# Shaping a nanobody for a HicB-like antitoxin

The target is a protein containing a HicB-like antitoxin domain, from an unclassified Picosynechococcus. The binder is a nanobody, numbered sequentially along its chain. Every structure and binding verdict here comes from computation, not measurement.

Target sequence, possibly one domain of the protein: MHWTVMVHKDEGSSFGVTVPDLPGCFSAGNSLEEALEQAKEAIELHLEAMLEDGEAIPMPRKRSEYPGDTDAIYALVEIDDRLVDGVTERINLTIPSWANSQIERYAKRTGNSKSGLMWRATLDQIQRETTPTID

Starting nanobody: QVQLQESGGGLVQPGGSLRLSCAASGSTSSILFMGWYRQAPGKQRELVAAILSTGFRDYADSVKGRFTISRDNAKNTVYLQMNSLKPEDTAVYYCTANLQGSYADYWGQGTQVTVSS

The predicted pose of the binder on its target:
Amino acid sequence: MHWTVMVHKDEGSSFGVTVPDLPGCFSAGNSLEEALEQAKEAIELHLEAMLEDGEAIPMPRKRSEYPGDTDAIYALVEIDDRLVDGVTERINLTIPSWANSQIERYAKRTGNSKSGLMWRATLDQIQRETTPTID
Amino acid sequence: QVQLQESGGGLVQPGGSLRLSCAASGSTSSILFMGWYRQAPGKQRELVAAILSTGFRDYADSVKGRFTISRDNAKNTVYLQMNSLKPEDTAVYYCTANLQGSYADYWGQGTQVTVSS
Repeated sequence: MHWTVMVHKDEGSSFGVTVPDLPGCFSAGNSLEEALEQAKEAIELHLEAMLEDGEAIPMPRKRSEYPGDTDAIYALVEIDDRLVDGVTERINLTIPSWANSQIERYAKRTGNSKSGLMWRATLDQIQRETTPTID
Repeated sequence: QVQLQESGGGLVQPGGSLRLSCAASGSTSSILFMGWYRQAPGKQRELVAAILSTGFRDYADSVKGRFTISRDNAKNTVYLQMNSLKPEDTAVYYCTANLQGSYADYWGQGTQVTVSS
């Protein structure tokens, strides 16, 4: 999975990093490369702490969903999916055959696995229901 | 080992202002950021504002434009100026500090902010 980070640099300062989808996740470095390497470690530790506390991991927003700010450097940081999954579980489901057919067709069309579509869509719905509605 | 001492909480009417202070002592030279979290009864602790060692300031969307974080490096002290306070700002506010390369945050004991008529 990939997390968007924002890199901030003022004159005379080191590089600071914020992670918009993980409030409170920060890093810094003396170069852009170092700041991004530290951001990877910071994200891993932040996600690990969330899992230990039983918190739901938010879905990273796509880069296109952020405002285009020419004063900030946007980067993607790759995190190993096994960090958040830990261990995959095999489950048995009973669903209508017509629903299964629709899921399979959509998975093929979008280049996704059936199981991946099902759990991601469910987590998206949970997030929408637990997020306050904006007026 | 960093010790954090908060002050400045209290009871205030809606629309009022408060200024929180957090003084850091001990081994403060490697602090990556200092900031404020808050926790209301029955809710999870949430980030309010942070100031990075780089000077960059990060705010929760719910407080942008109303709260300002600042730092006095000579005193190793961080301030949170809270203006236009609302009842939903009622919470215990915790100062936090994180050291670069550390896996553990340091936390103050918390200070109560109550916004009520």

The site spans target strands carrying His8, Thr18, Phe26, Ser27 and Ala28, neighboring loops, and a helical stretch from Glu34 to Leu45. Each step makes one change to the current lead, initially the starting nanobody.

## CDR2 and CDR3, at strand and helix

Step 1 is D58S. The binder's Asp58, in CDR2, rests against target Phe26. Which way does binding move?

Prediction: Downward. Serine still touches Phe26, but the nanobody shifts, bringing its Thr54 against target Asp10. Aspartate's charge or shape may help set the original fit.

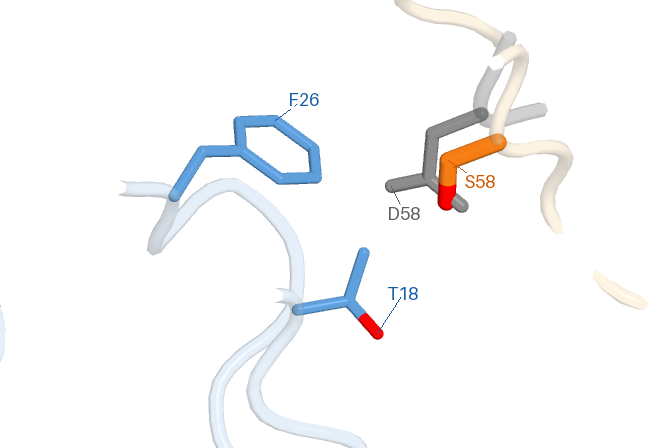
D58S near target Thr18 and Phe26, with the old side chain gray, the new one orange and target residues blue. Throughout, dashed lines are the polar contacts of just the one model drawn; only those that persist from model to model count as bonds in the text.

Step 2, D58L, puts a hydrophobic side chain at that same Phe26 contact. What is the net effect on binding?

Prediction: A large net loss. No reliable docking emerges. Leucine might seem a natural partner for an aromatic ring, but this spot appears to prefer something polar.

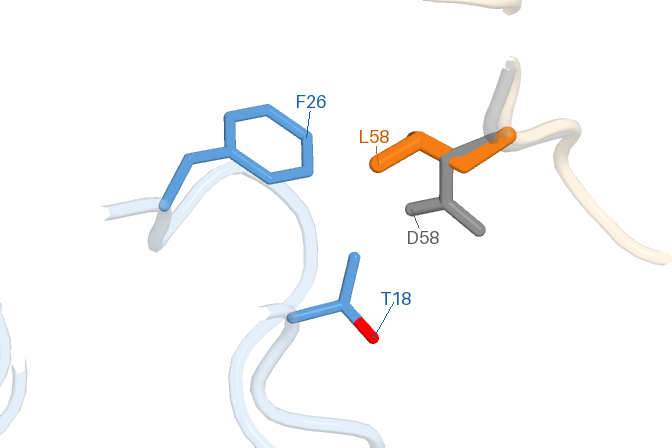
D58L, laid onto the earlier pose, with target Thr18 and Phe26.

Step 3, Y103F, removes the hydroxyl from the binder's CDR3 tyrosine, which leans on target Leu45. Is that good or bad for binding?

Prediction: Bad. The ring still meets Leu45. The hydroxyl therefore seems useful, although the contacts do not show why.

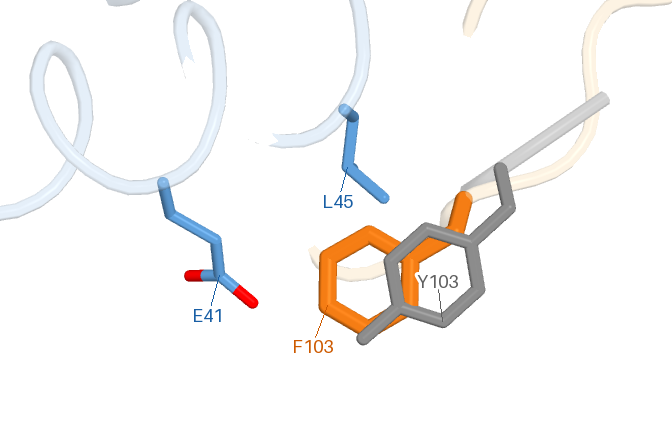
Y103F with target Glu41 and Leu45.

Step 4, D58N, swaps the binder's acid beside target Phe26 for a similarly sized amide. Does the variant gain or lose affinity?

Prediction: It loses affinity. Asparagine keeps the Phe26 contact, which suggests that the negative charge matters, even with no salt bridge evident.

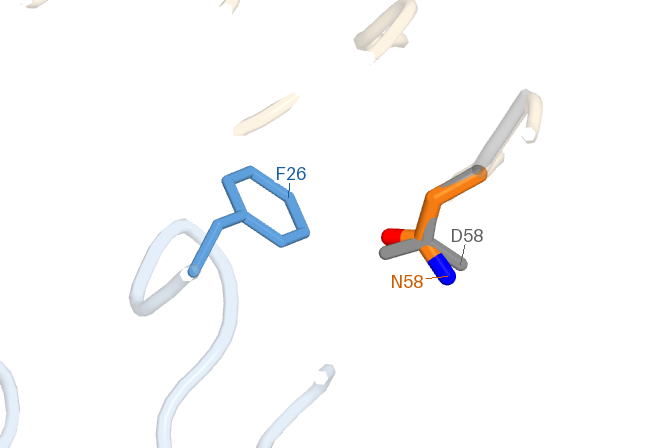
D58N with target Phe26, the old binder laid onto the new pose.

## CDR1 and CDR2, across the strands

Step 5, F56W, enlarges the binder's CDR2 ring that lies on target His8 and Thr18. Does this strengthen or weaken the association?

Prediction: Neither, to any clear degree. Tryptophan keeps His8 and trades Thr18 for target Met6, plausibly an even exchange. The current lead retains Phe56.

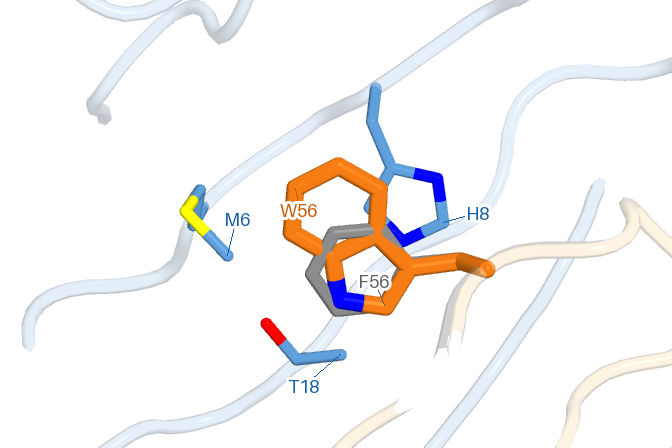
F56W with target Met6, His8 and Thr18, the old binder laid onto the new pose.

Step 6 is L32K. The binder's Leu32, in CDR1, covers target Phe26 and Ser27. In which direction does binding go?

Prediction: It deteriorates. Lysine finds no lasting partner, and the nanobody moves so that its Leu52 meets target Thr18. A charged tip is probably ill suited to covering an aromatic ring.

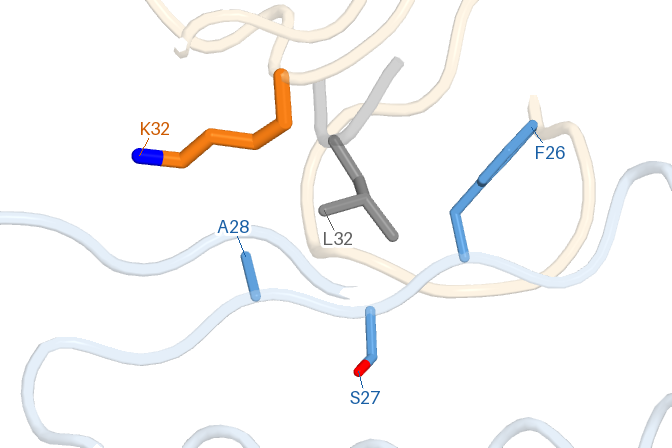
L32K with target Phe26, Ser27 and Ala28.

Step 7, F56N, replaces the binder's ring over target His8 and Thr18 with a small amide. What is the overall effect on binding?

Prediction: A large loss. The complex has no dependable arrangement. Since tryptophan is tolerated, this patch likely needs a broad aromatic surface.

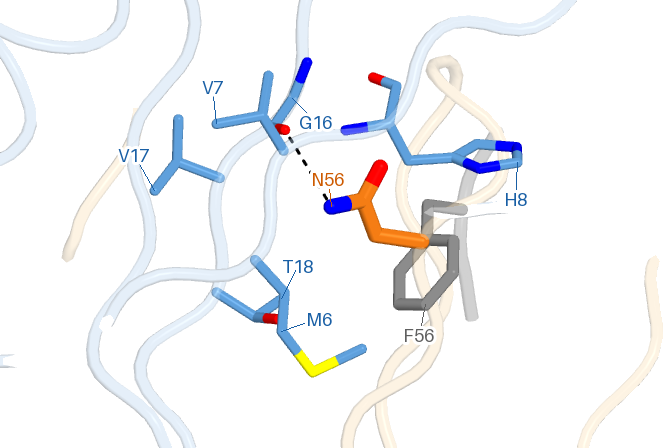
F56N with nearby target residues, including His8 and Thr18.

Step 8, D58R, turns the binder's short acid against target Phe26 into a long, positive side chain. Good or bad for binding?

Prediction: Very bad. The nanobody's placement becomes uncertain. Reversed charge and added bulk may both contribute, since the small, neutral serine and asparagine cost less.

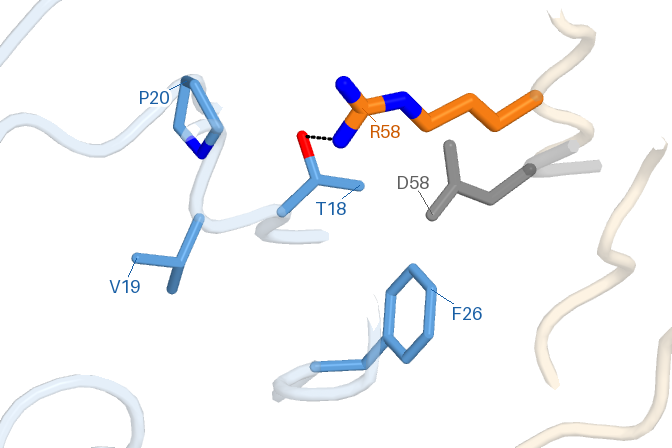
D58R with target Thr18, Val19, Pro20 and Phe26.

Step 9 is L52K. The binder's Leu52, in CDR2, also presses on target Phe26. Is affinity gained or lost?

Prediction: Much is lost. No convincing complex forms in the model. Lysine would probably have to shed water to bury its charge here, with little in return.

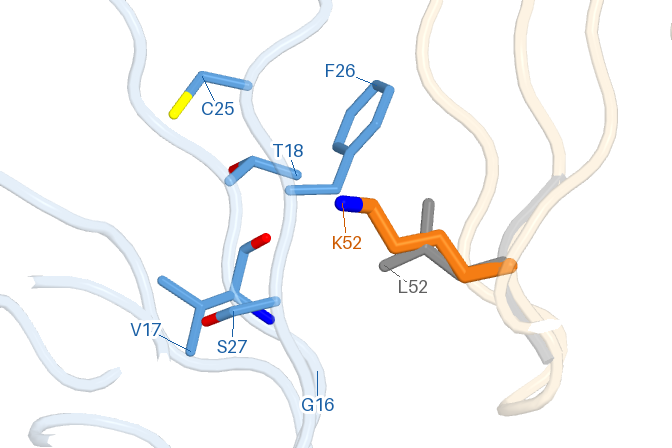
L52K, laid onto the earlier pose, with target residues including Gly16, Thr18 and Phe26.

Step 10, L32Q, offers target Phe26 and Ser27 a neutral amide in place of the binder's leucine. Does the association grow stronger or weaker?

Prediction: Far weaker. The docking is no longer trustworthy. Even uncharged, a polar group seems a poor substitute for leucine, though why it fares worse than lysine is unexplained.

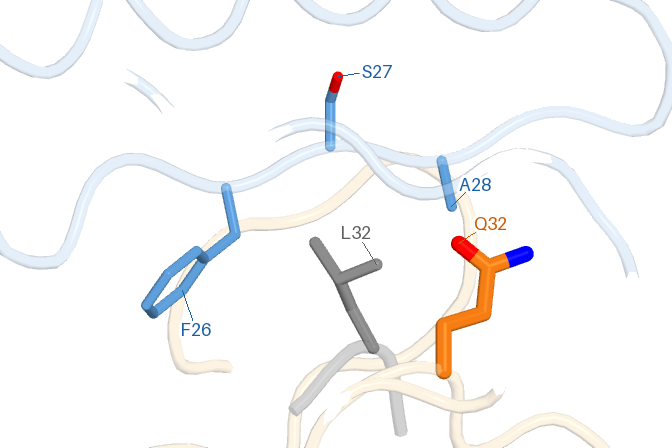
L32Q with target Phe26, Ser27 and Ala28.

Step 11, L32A, trims the same binder leucine over target Phe26 and Ser27 to a methyl group. Which way does binding move?

Prediction: Sharply downward. The nanobody has no well-defined position. Being nonpolar is apparently insufficient without the length to reach the target.

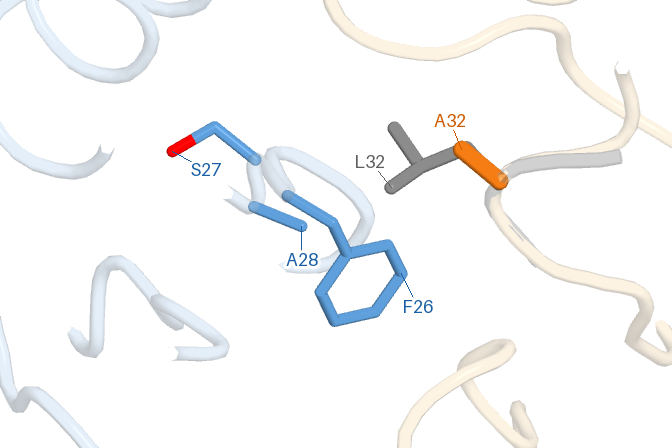
L32A, laid onto the earlier pose, with target Phe26, Ser27 and Ala28.

Step 12, F33W, enlarges the binder's CDR1 ring that sits against target Phe26. What is the net effect on binding?

Prediction: A net gain. Tryptophan keeps the same partner, and its wider ring may cover it more fully. F33W is carried forward into the current lead.

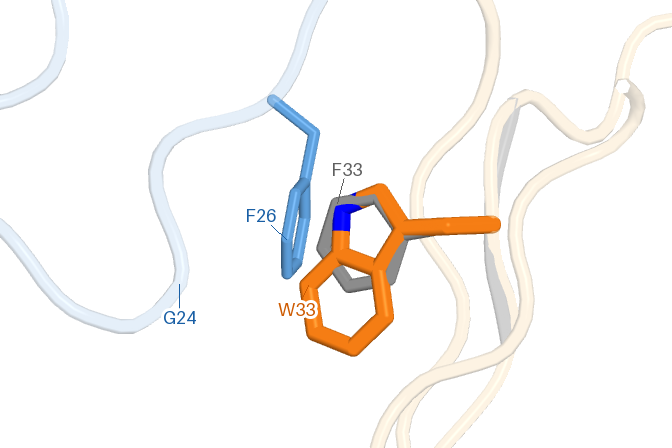
F33W with target Gly24 and Phe26, the old binder laid onto the new pose.

## Around target Ala28 and its neighbors

Step 13 is Q100L. The binder's Gln100, in CDR3, initially hydrogen-bonds to the backbone of target Ala28, but in the current lead only grazes Ala28 and Gln38. Is the change good or bad for binding?

Prediction: Bad. Leucine holds no steady contact, the nanobody shifts, and its Leu52 leaves target Gly16. Unable to hydrogen-bond, leucine's side chain probably suits this polar spot less well.

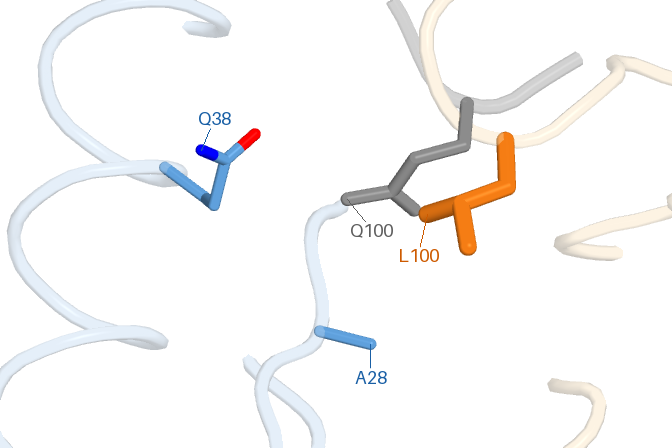
Q100L with target Ala28 and Gln38.

Step 14, T54S, removes a methyl group from a binder CDR2 residue that brushes target Ser13 through Gly16, and Ala28. Does affinity rise or fall?

Prediction: It falls steeply. Ser54 makes a backbone hydrogen bond to target Ser13, but the binder moves, and its Leu32 slides from Phe26 to Ala28. The new bond apparently cannot repay the disturbed packing.

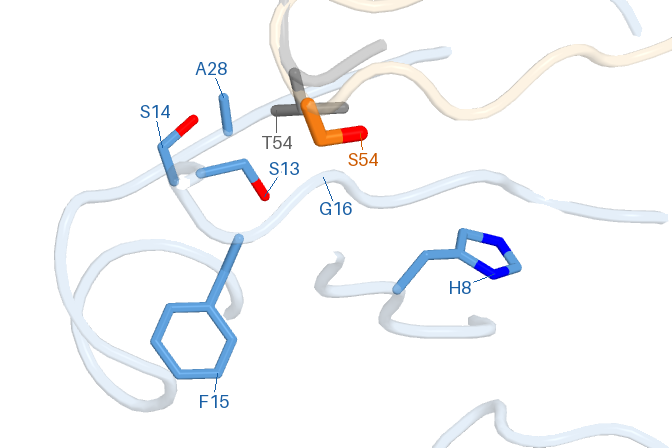
T54S with target residues including Ser13 through Gly16, and Ala28.

Step 15, F56P, puts proline in place of the binder's ring on target His8 and Thr18. Does this strengthen or weaken the association?

Prediction: It weakens it greatly. No credible binding arrangement remains. Like asparagine, proline lacks an aromatic face, and it may also distort the backbone.

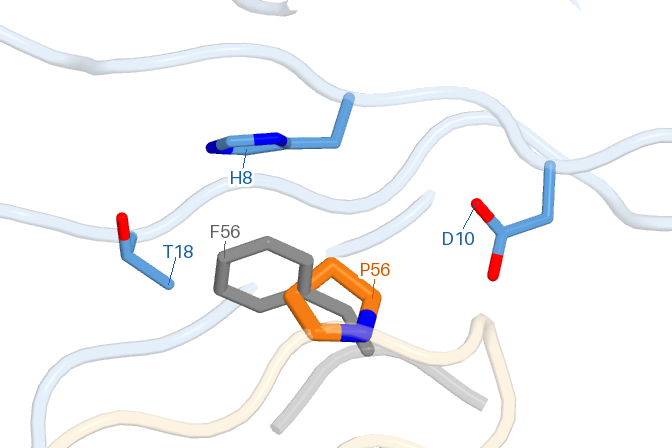
F56P with target His8, Asp10 and Thr18.

Step 16, L32N, replaces the binder's leucine on target Phe26 and Ser27 with a short amide. In which direction does binding go?

Prediction: Strongly downward. The model cannot place the nanobody with confidence. Asparagine is branched like leucine, so leucine's hydrophobic bulk is probably what counts.

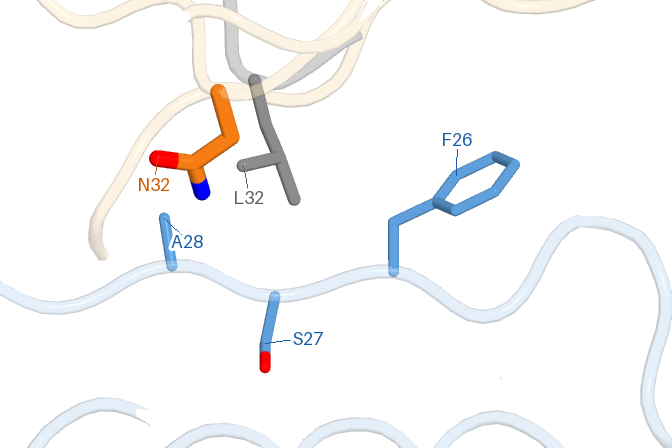
L32N with target Phe26, Ser27 and Ala28.

Step 17, G101Y, adds a large side chain to a binder CDR3 position that has no consistent target contact. What is the net effect on binding?

Prediction: A net gain. Tyr101 hydrogen-bonds to target Glu34 and lies against Gln38. As the nanobody resettles, its Tyr103 hydrogen-bonds to Gln38's backbone and side chain, its Leu32 reaches Ala28, and its Asp58 gives up a contact with Thr18. Tyrosine likely suits this polar helix by offering both a packing surface and a hydroxyl. G101Y joins the current lead.

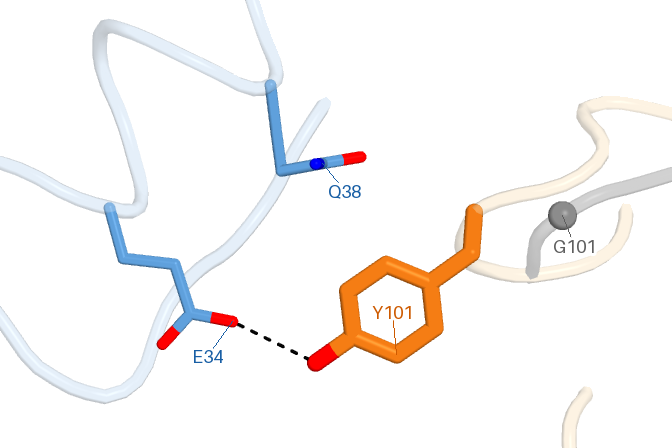
G101Y with target Glu34 and Gln38.

## The whole interface

The best design combines F33W and G101Y. It is predicted to bind far better than the starting nanobody, with a confidently modelled interface.

Final sequence: QVQLQESGGGLVQPGGSLRLSCAASGSTSSILWMGWYRQAPGKQRELVAAILSTGFRDYADSVKGRFTISRDNAKNTVYLQMNSLKPEDTAVYYCTANLQYSYADYWGQGTQVTVSS

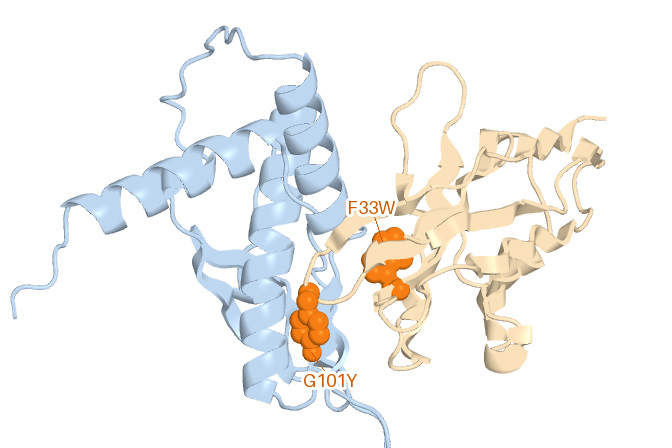
The final complex, with the target pale blue, the binder pale orange and the side chains changed by F33W and G101Y as orange spheres.

The predictions favor a largely hydrophobic cradle around target Phe26, formed by binder Leu32, Trp33, Leu47, Ala50 and Leu52, though positions 47 and 50 are untested. Position 32 prefers leucine to smaller or polar residues, 33 prefers tryptophan to phenylalanine, and 52 disfavors lysine. Binder position 58 also touches Phe26, yet favors aspartate, especially over leucine or arginine.

Over target His8 and Thr18, the predictions favor an aromatic ring at binder position 56, and disfavor asparagine or proline. Binder Thr54 is best left with its methyl group, and Gln100 with its amide, which hydrogen-bonds to target Ala28's backbone in the final model. Along the target helix from Glu34 to Leu45, they favor tyrosines at binder positions 101 and 103, with rings that pack and hydroxyls available for hydrogen bonds.